Minibinder changes against a Lacrimispora heme-degrading domain-containing protein

The binder covered a mostly helical surface on a heme-degrading domain-containing protein from Lacrimispora sp. One side of this surface was a helix early in the target chain, where charged side chains lay among valines. The other was the helix near the C-terminus, with several exposed nonpolar side chains. The binder, an 84-residue miniprotein, met them with two helices and a loop.

Target sequence: MEEILEKIEDLKKQQEQLVFQDFQEETAWVIGSRIREQAVEKNYPVTISITLGRRRLFYCSMPGTAPINDDWIRRKENTVYKFHKSSYEMSLYMQLKQDEIGRRYGLDCAEYAAAGGAVPLILKNSGVVGAVTVSGLAENEDHDLVVGVIKDYLSARAVLKPDK

Starting binder sequence: SLEGLSPAERERAERDARRRRLVRERDELQRRVIAAIKATPPGTPKGRRFRELAESILFFPVRVERGEAFIADTERRLAEIERM

Here is the predicted structure of the unmutated complex.
Amino acid sequence: MEEILEKIEDLKKQQEQLVFQDFQEETAWVIGSRIREQAVEKNYPVTISITLGRRRLFYCSMPGTAPINDDWIRRKENTVYKFHKSSYEMSLYMQLKQDEIGRRYGLDCAEYAAAGGAVPLILKNSGVVGAVTVSGLAENEDHDLVVGVIKDYLSARAVLKPDK
Amino acid sequence: SLEGLSPAERERAERDARRRRLVRERDELQRRVIAAIKATPPGTPKGRRFRELAESILFFPVRVERGEAFIADTERRLAEIERM
């Protein structure tokens, strides 16, 4: 139980580091395509979705996925938009409380999932404005795939600072 | 299995292999450009040109049908900046 609480705190700190300075349609194409590149490299059967204000800017299904993955995408995204936390953080919180998201919060379990793979899209000075979501792997792996690509993107953007 | 892949599965595997090679080439070019940025005095026209090139690489997700052309063009642009 202390291990779960520590992981939750780690995810909160991680989320604070995943902040975009700007985000446009092309940004979603780049992020989504980079997730797809990872999936091709590792032969991952994943579905990838990026939404900004619930507007779908990227959607891609890899071989080996099924229609149930589309339902997982929607349910994980809804959790991010409802709580402004990653669906992995919410999964760990439900484990910590020994509860489930529908009962605890009076939500339709067909429309929400506390399962890792959806990460808040955070814009500086605006907060959570969207979600980057993957479905098809174990929940920690879905989450880590998204976070890894976002971190790499933000690190590359930092090198491009125009201030000199 | 004895047969392995269908014709469609084979074609997808071949496209995926080519795409993996292009991804590696793009990422190697990006490492070279980033190294050039770090080796160039800040605030110079040459440094700005390298940063512009790095940005174009960042915003290029590899696509099979355009990847070779993008790599070749990027190598040409890198060489031009190096000569500045």
């Amino acid at each position: 139980m202390e291990e779960i609480l520590e992981k939750i705190e780690d995810l909160k700190k991680q989320q604070e580091q995943l902040v975009f300075q700007d985000f446009q349609e092309e940004t979603a194409w780049v992020i989504g395509s980079r997730i797809r590149e990872q999936a091709v490299e590792k032969n991952y059967p994943v579905t990838i979705s990026i939404t900004l204000g619930r507007r779908r800017l990227f959607y891609c299904s890899m071989p080996g996925t099924a229609p149930i993955n589309d339902d997982w995408i929607r349910r994980k995204e809804n959790t991010v938009y409802k709580f402004h936390k990653s669906s992995y953080e919410m999964s760990l919180y439900m484990q910590l409380k020994q509860d489930e998201i529908g009962r605890r919060y009076g939500l339709d379990c067909a429309e929400y999932a506390a399962a890792g793979g959806a990460v808040p899209l955070i814009l500086k000075n605006s907060g959570v404005v969207g979600a980057v979501t993957v479905s098809g792997l174990a929940e920690n792996e879905d989450h880590d795939l998204v976070v890894g690509v976002i971190k790499d993107y933000l690190s590359a953007r930092a090198v491009l600072k125009p201030d000199k | 299995s004895l047969e392995g892949l269908s014709p469609a599965e084979r074609e997808r595997a071949e496209r995926d292999a080519r795409r993996r090679r292009l991804v590696r080439e793009r990422d190697e070019l990006q490492r070279r450009v980033i190294a050039a940025i770090k080796a160039t005095p800040p605030g110079t026209p040459k440094g700005r040109r390298f940063r512009e090139l790095a940005e174009s690489i960042l915003f290029f997700p590899v696509r099979v049908e355009r990847g070779e052309a993008f790599i070749a063009d990027t190598e040409r642009r890198l060489a031009e900046i190096e000569r500045m």

All structures and binding outcomes here came from computational prediction, and none was measured in an assay. Each mutant was made from the parent sequence, meaning the best design up to that point, and replaced it only if predicted to bind better. All changes were in the binder.

Mutant 1. A54→F and L58→E were made together in helix 2. A54 had grazed target L160, while L58 had rested against target Y153, A156 and R157 and made a backbone hydrogen bond to target R34. The pair amounted to a large downgrade in predicted binding, and the model could not place the binder reliably. A charge on a largely nonpolar patch or a ring in a tight space could each have been responsible.

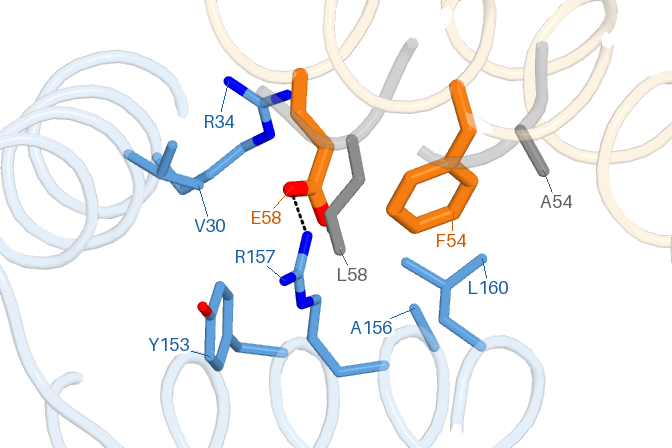
L58→E and A54→F near target R34, Y153, A156, R157 and L160, with old side chains gray, new ones orange and target residues blue. These views use one predicted model apiece and draw its polar contacts as dashes; the discussion ignores those that don't recur across predictions.

Mutant 2. E55→L replaced a helix 2 glutamate that lay against target L160. With this change, predicted binding held steady, and the parent sequence stayed. Leucine kept the L160 contact, and binder A54 moved onto L160 too. The carbon portion of glutamate had perhaps already supplied what packing was useful there.

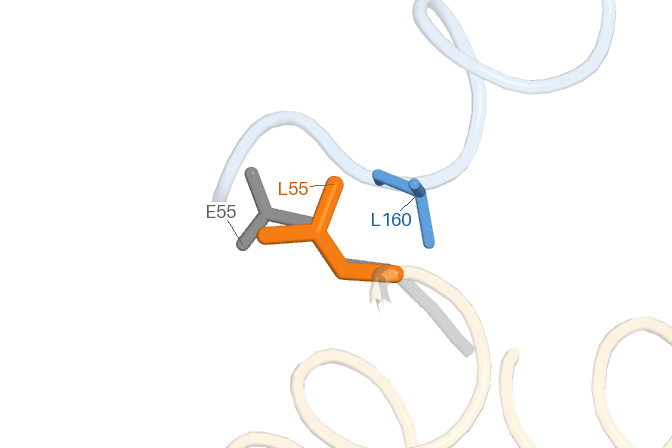
E55→L beside target L160.

Mutant 3. R12→L in helix 1 was paired with I57→L in helix 2. R12 had no lasting target contact, and I57 had hydrogen-bonded to target R34 through its backbone. Computed against the parent sequence, the outcome was strongly negative for binding, with no dependable binding mode. The contacts did not explain this, since leucine offers the same backbone groups.

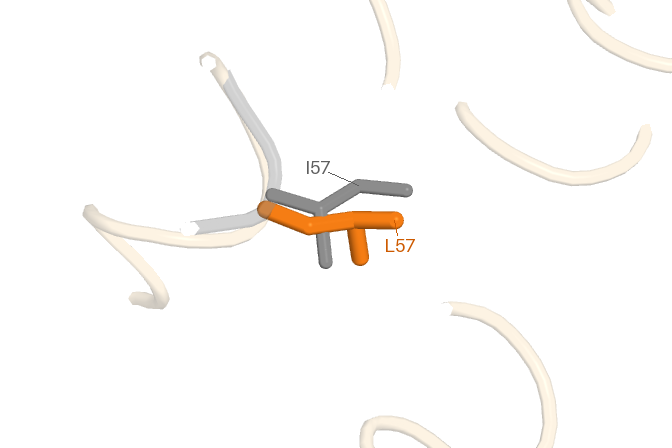
I57→L, with no target residue near enough to be drawn.

Mutant 4. D16→K reversed the charge of a helix 1 residue that only brushed target V40. The mutant's predicted affinity stayed about level with that of the parent sequence, and it was not adopted. The longer lysine lay against V40 and hydrogen-bonded to target N43, but these contacts at the edge of the site apparently added little alone.

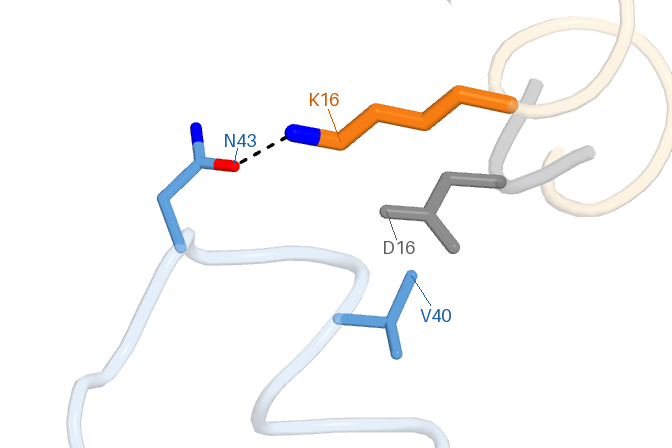
D16→K beside target V40 and N43.

Mutant 5. P42→A changed a loop residue with no consistent target contact, and F59→N changed a helix 2 residue that sat against target E26 and V30. The model classed the mutant as affinity-enhancing, and it became the parent sequence. A42 just reached target D163, while N59 kept only faint contact with E26 and V30. The phenylalanine's packing therefore seemed dispensable, but the contacts did not account for the gain, and neither change was tried separately.

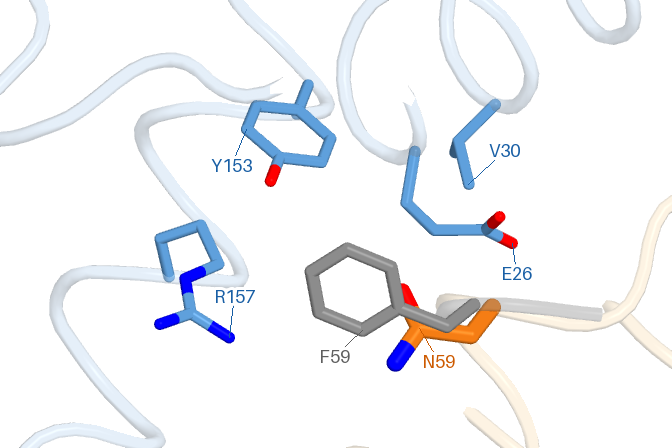
F59→N near target E26, V30, Y153 and R157.

Mutant 6. D16→N and R20→E both fell in helix 1. In the current parent sequence D16 touched target V40, while R20 lay across target V40 and E41 and hydrogen-bonded to the V40 backbone and to target N43. The pair was a predicted downgrade to binding and was dropped. Both new side chains made only glancing contact, although binder R51 reached target P162. Glutamate could not donate arginine's hydrogen bonds and brought a negative charge toward E41, which made R20→E the likelier cause.

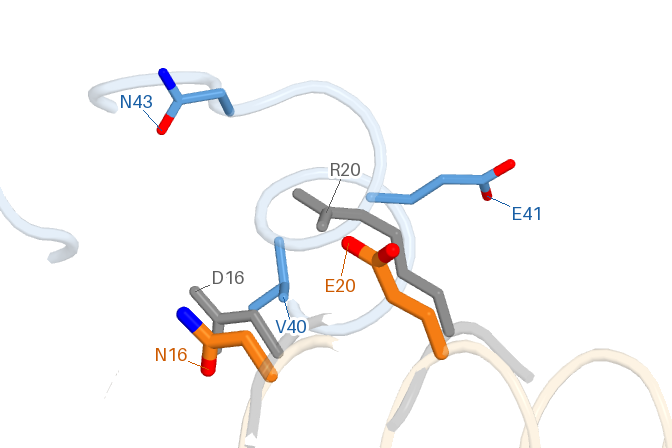
R20→E and D16→N near target V40, E41 and N43.

Mutant 7. P61→D altered the loop after helix 2, where proline rested on target S33. With this change, predicted binding weakened sharply. Aspartate touched and hydrogen-bonded to target W29 but sat close to the like charge of target E37. Binder R63 gained contacts with target W29 and S33 while nearing the positive target R36, and binder V62 lost its backbone hydrogen bond to E37. Repulsion probably displaced the loop, at a cost the new contacts did not repay.

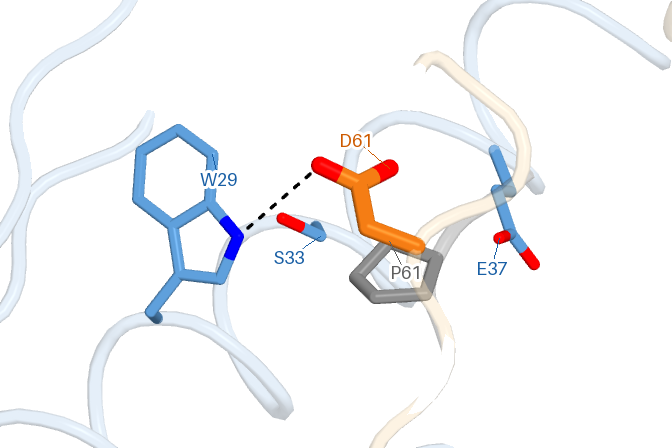
P61→D among target W29, S33 and E37.

Mutant 8. R51→L and E55→K were combined in helix 2. Both original residues touched target L160, and in this parent sequence E55 also formed a salt bridge with target R157. The computed comparison was heavily negative for binding, and no trustworthy complex emerged. Lysine would have turned the salt bridge into repulsion, and leucine may have lacked arginine's reach. Their separate effects were unknown.

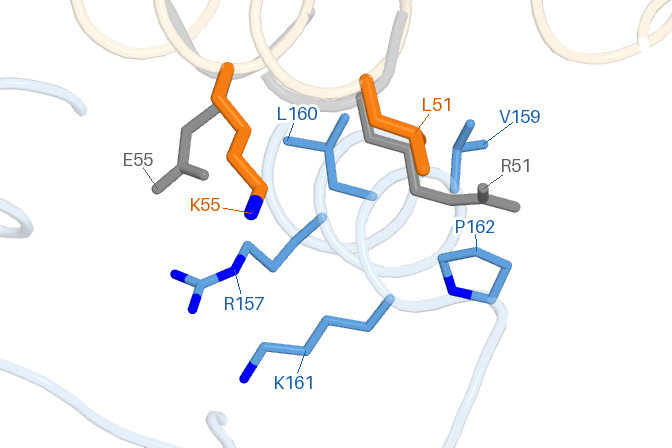
R51→L and E55→K near target R157, V159, L160 and P162.

Mutant 9. D16→K was tried again, now with R19→F in helix 1. Both old residues touched target V40, and R19 also lay near the like-charged target R36. Predicted affinity rose above that of the parent sequence, and both changes were carried forward. K16 again contacted V40 and hydrogen-bonded to target N43, while F19 covered target E37 and V40. Binder R24 gained a salt bridge to target E41, and binder R51 touched target P162. Trading a repelled charge for a nonpolar ring plausibly helped. The earlier flat result for D16→K pointed the same way, though R19→F was never tested alone.

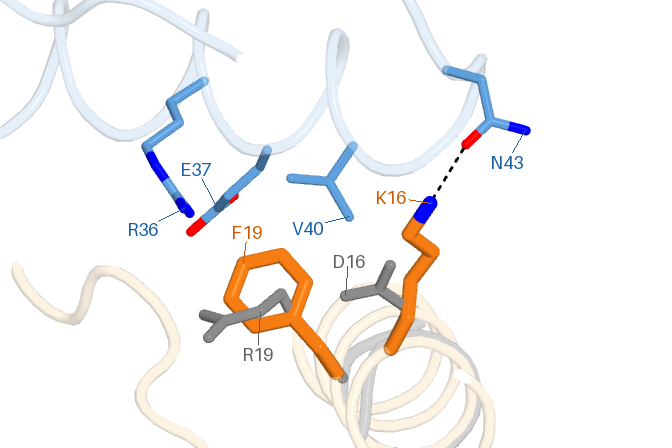
R19→F and D16→K near target R36, E37, V40 and N43.

Mutant 10. I34→Q replaced a helix 1 isoleucine that lay against target V159. The prediction marked it as strongly affinity-lowering and gave no well-defined placement on the target. As the only change, it suggested that this spot needed a nonpolar side chain, since a buried amide gives up water and finds no hydrogen-bond partner in a valine side chain.

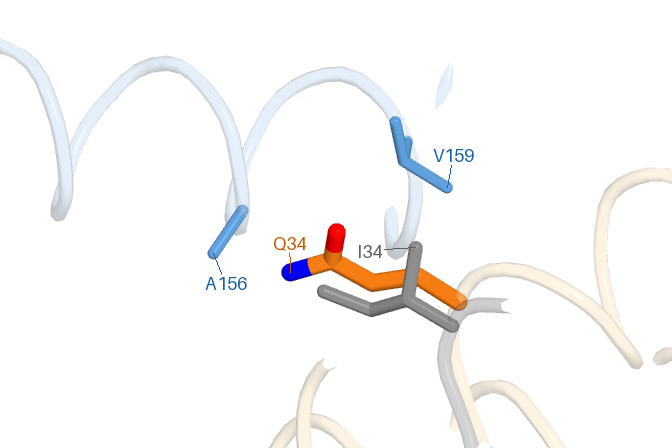
I34→Q near target A156 and V159.

Mutant 11. A54→Y in helix 2 accompanied V62→N in the following loop. A54 now sat against target L160, and the V62 backbone hydrogen-bonded to target E37. Together they were a severe downgrade to modelled binding, leaving the binder's position uncertain. As in mutant 1, a ring at position 54 may have crowded the target, but each time a second change could have done the damage.

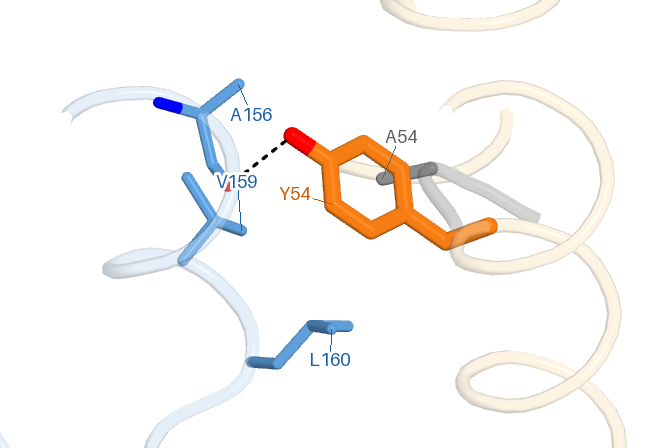
A54→Y near target A156, V159 and L160.

Mutant 12. R20→N was made with L58→Y. R20 had hydrogen-bonded to target N43 and the backbones of target V40 and E41, and L58 had occupied the patch formed by target Y153, A156 and R157. With these changes, predicted binding fell steeply. N20 scarcely reached V40 and E41. Y58 kept the backbone bond to target R34 and touched target V30, R34, Y153 and A156, but not R157. Binder D27 gained a salt bridge to R34 and binder N59 met V30, while binder R24, R26 and I37 lost their respective contacts with E41, R34 and target V159. Asparagine was probably too short, and tyrosine may have shifted the binder.

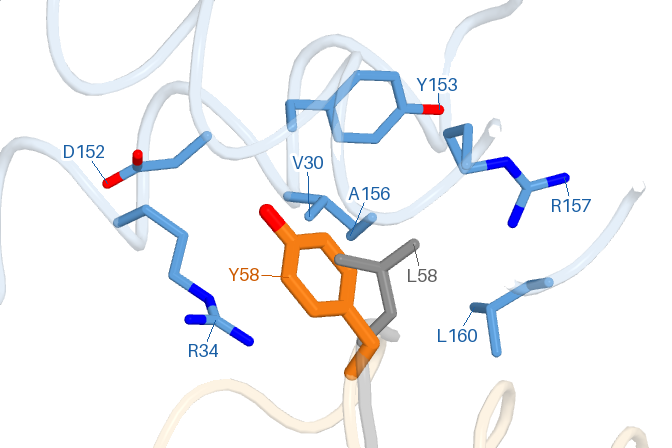
L58→Y among target V30, R34, Y153, A156 and R157.

Mutant 13. F19→V in helix 1 was combined with R51→Y in helix 2. F19 had covered target E37 and V40, and R51 had lain along target L160 and P162. The computed outcome was far worse for binding than the parent sequence, and the model found no convincing arrangement. Valine would have covered less surface, and a rigid ring may have fitted poorly where flexible arginine had been. Neither could be singled out.

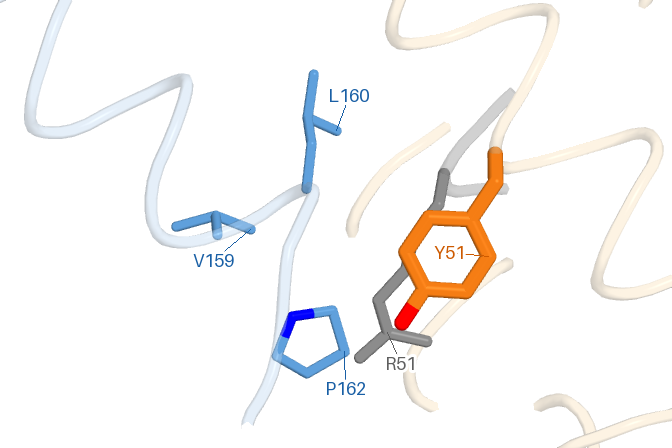
R51→Y near target V159, L160 and P162.

Mutant 14. P61→V changed the loop proline that rested on target S33. Predicted affinity remained roughly level, so the parent sequence was kept. Valine touched target W29 as well as S33, while binder R51 lost target P162. Set beside mutant 7, this suggested that a small uncharged side chain mattered more than the proline ring itself.

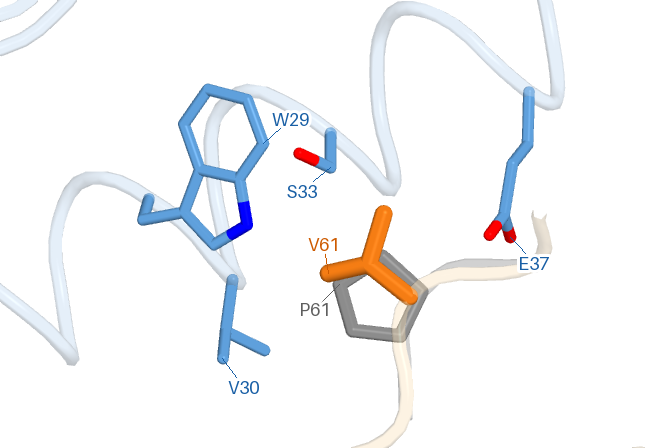
P61→V near target W29, V30, S33 and E37.

Mutant 15. A54→G removed the helix 2 methyl group that touched target L160. The model rated the mutant as affinity-enhancing, and it became the parent sequence. Glycine only skimmed L160, but binder L58 now reached that residue and binder I34 reached target A156. Binder E55 left L160, and binder R51 left target P162. Although glycine usually destabilizes helices, the freed space probably let the larger nonpolar side chains settle closer. That reading also fitted the losses with rings at position 54.

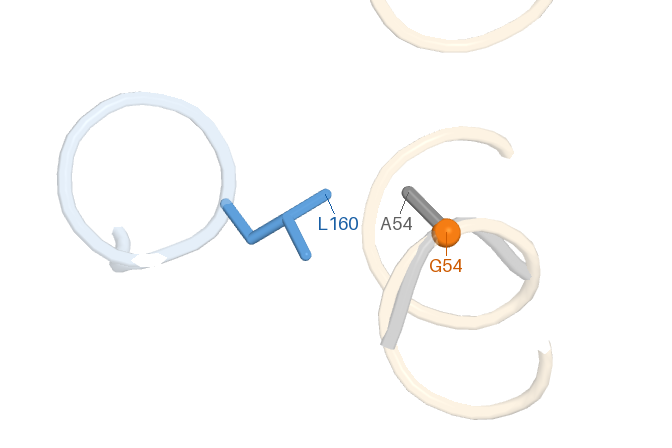
A54→G beside target L160.

Mutant 15 was the best design overall, carrying D16→K, R19→F, P42→A, A54→G and F59→N. Its interface was modelled with confidence, and its predicted binding was far better than that of the starting binder.

Final binder sequence: SLEGLSPAERERAERKARFRRLVRERDELQRRVIAAIKATPAGTPKGRRFRELGESILNFPVRVERGEAFIADTERRLAEIERM

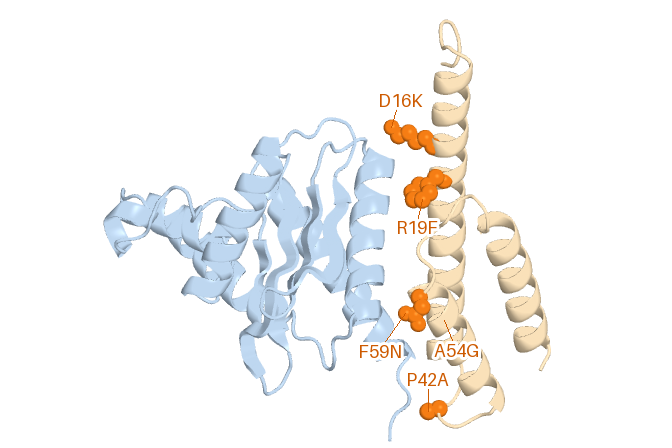
The whole final complex, with the target pale blue, the binder pale orange and side chains that differ from the start as orange spheres.

On the target's C-terminal helix, the predictions favored nonpolar side chains at binder positions 34, 37 and 58, covering target Y153, A156, V159 and L160, with glycine at 54 leaving them room. Binder R51 lay along L160 and E55 paired with target R157, though leucine at 55 was tolerated in the starting binder. Around target E37, V40, E41 and N43, they favored a nonpolar ring at binder position 19 and a long hydrogen-bond donor at 20, accompanied by lysine at 16. The best design also retained binder V23 and the R26 salt bridge at target E37, backbone hydrogen bonds from binder 57 and 58 to target R34 and from binder 62 to E37, and a small uncharged residue at binder 61.

The clearest things to avoid, each from a single change, were a polar residue at binder 34 and an acid at 61. Paired changes argued less firmly against rings at 54, a charge or ring at 58, shorter side chains at 20, a positive charge at 55, and replacing R51.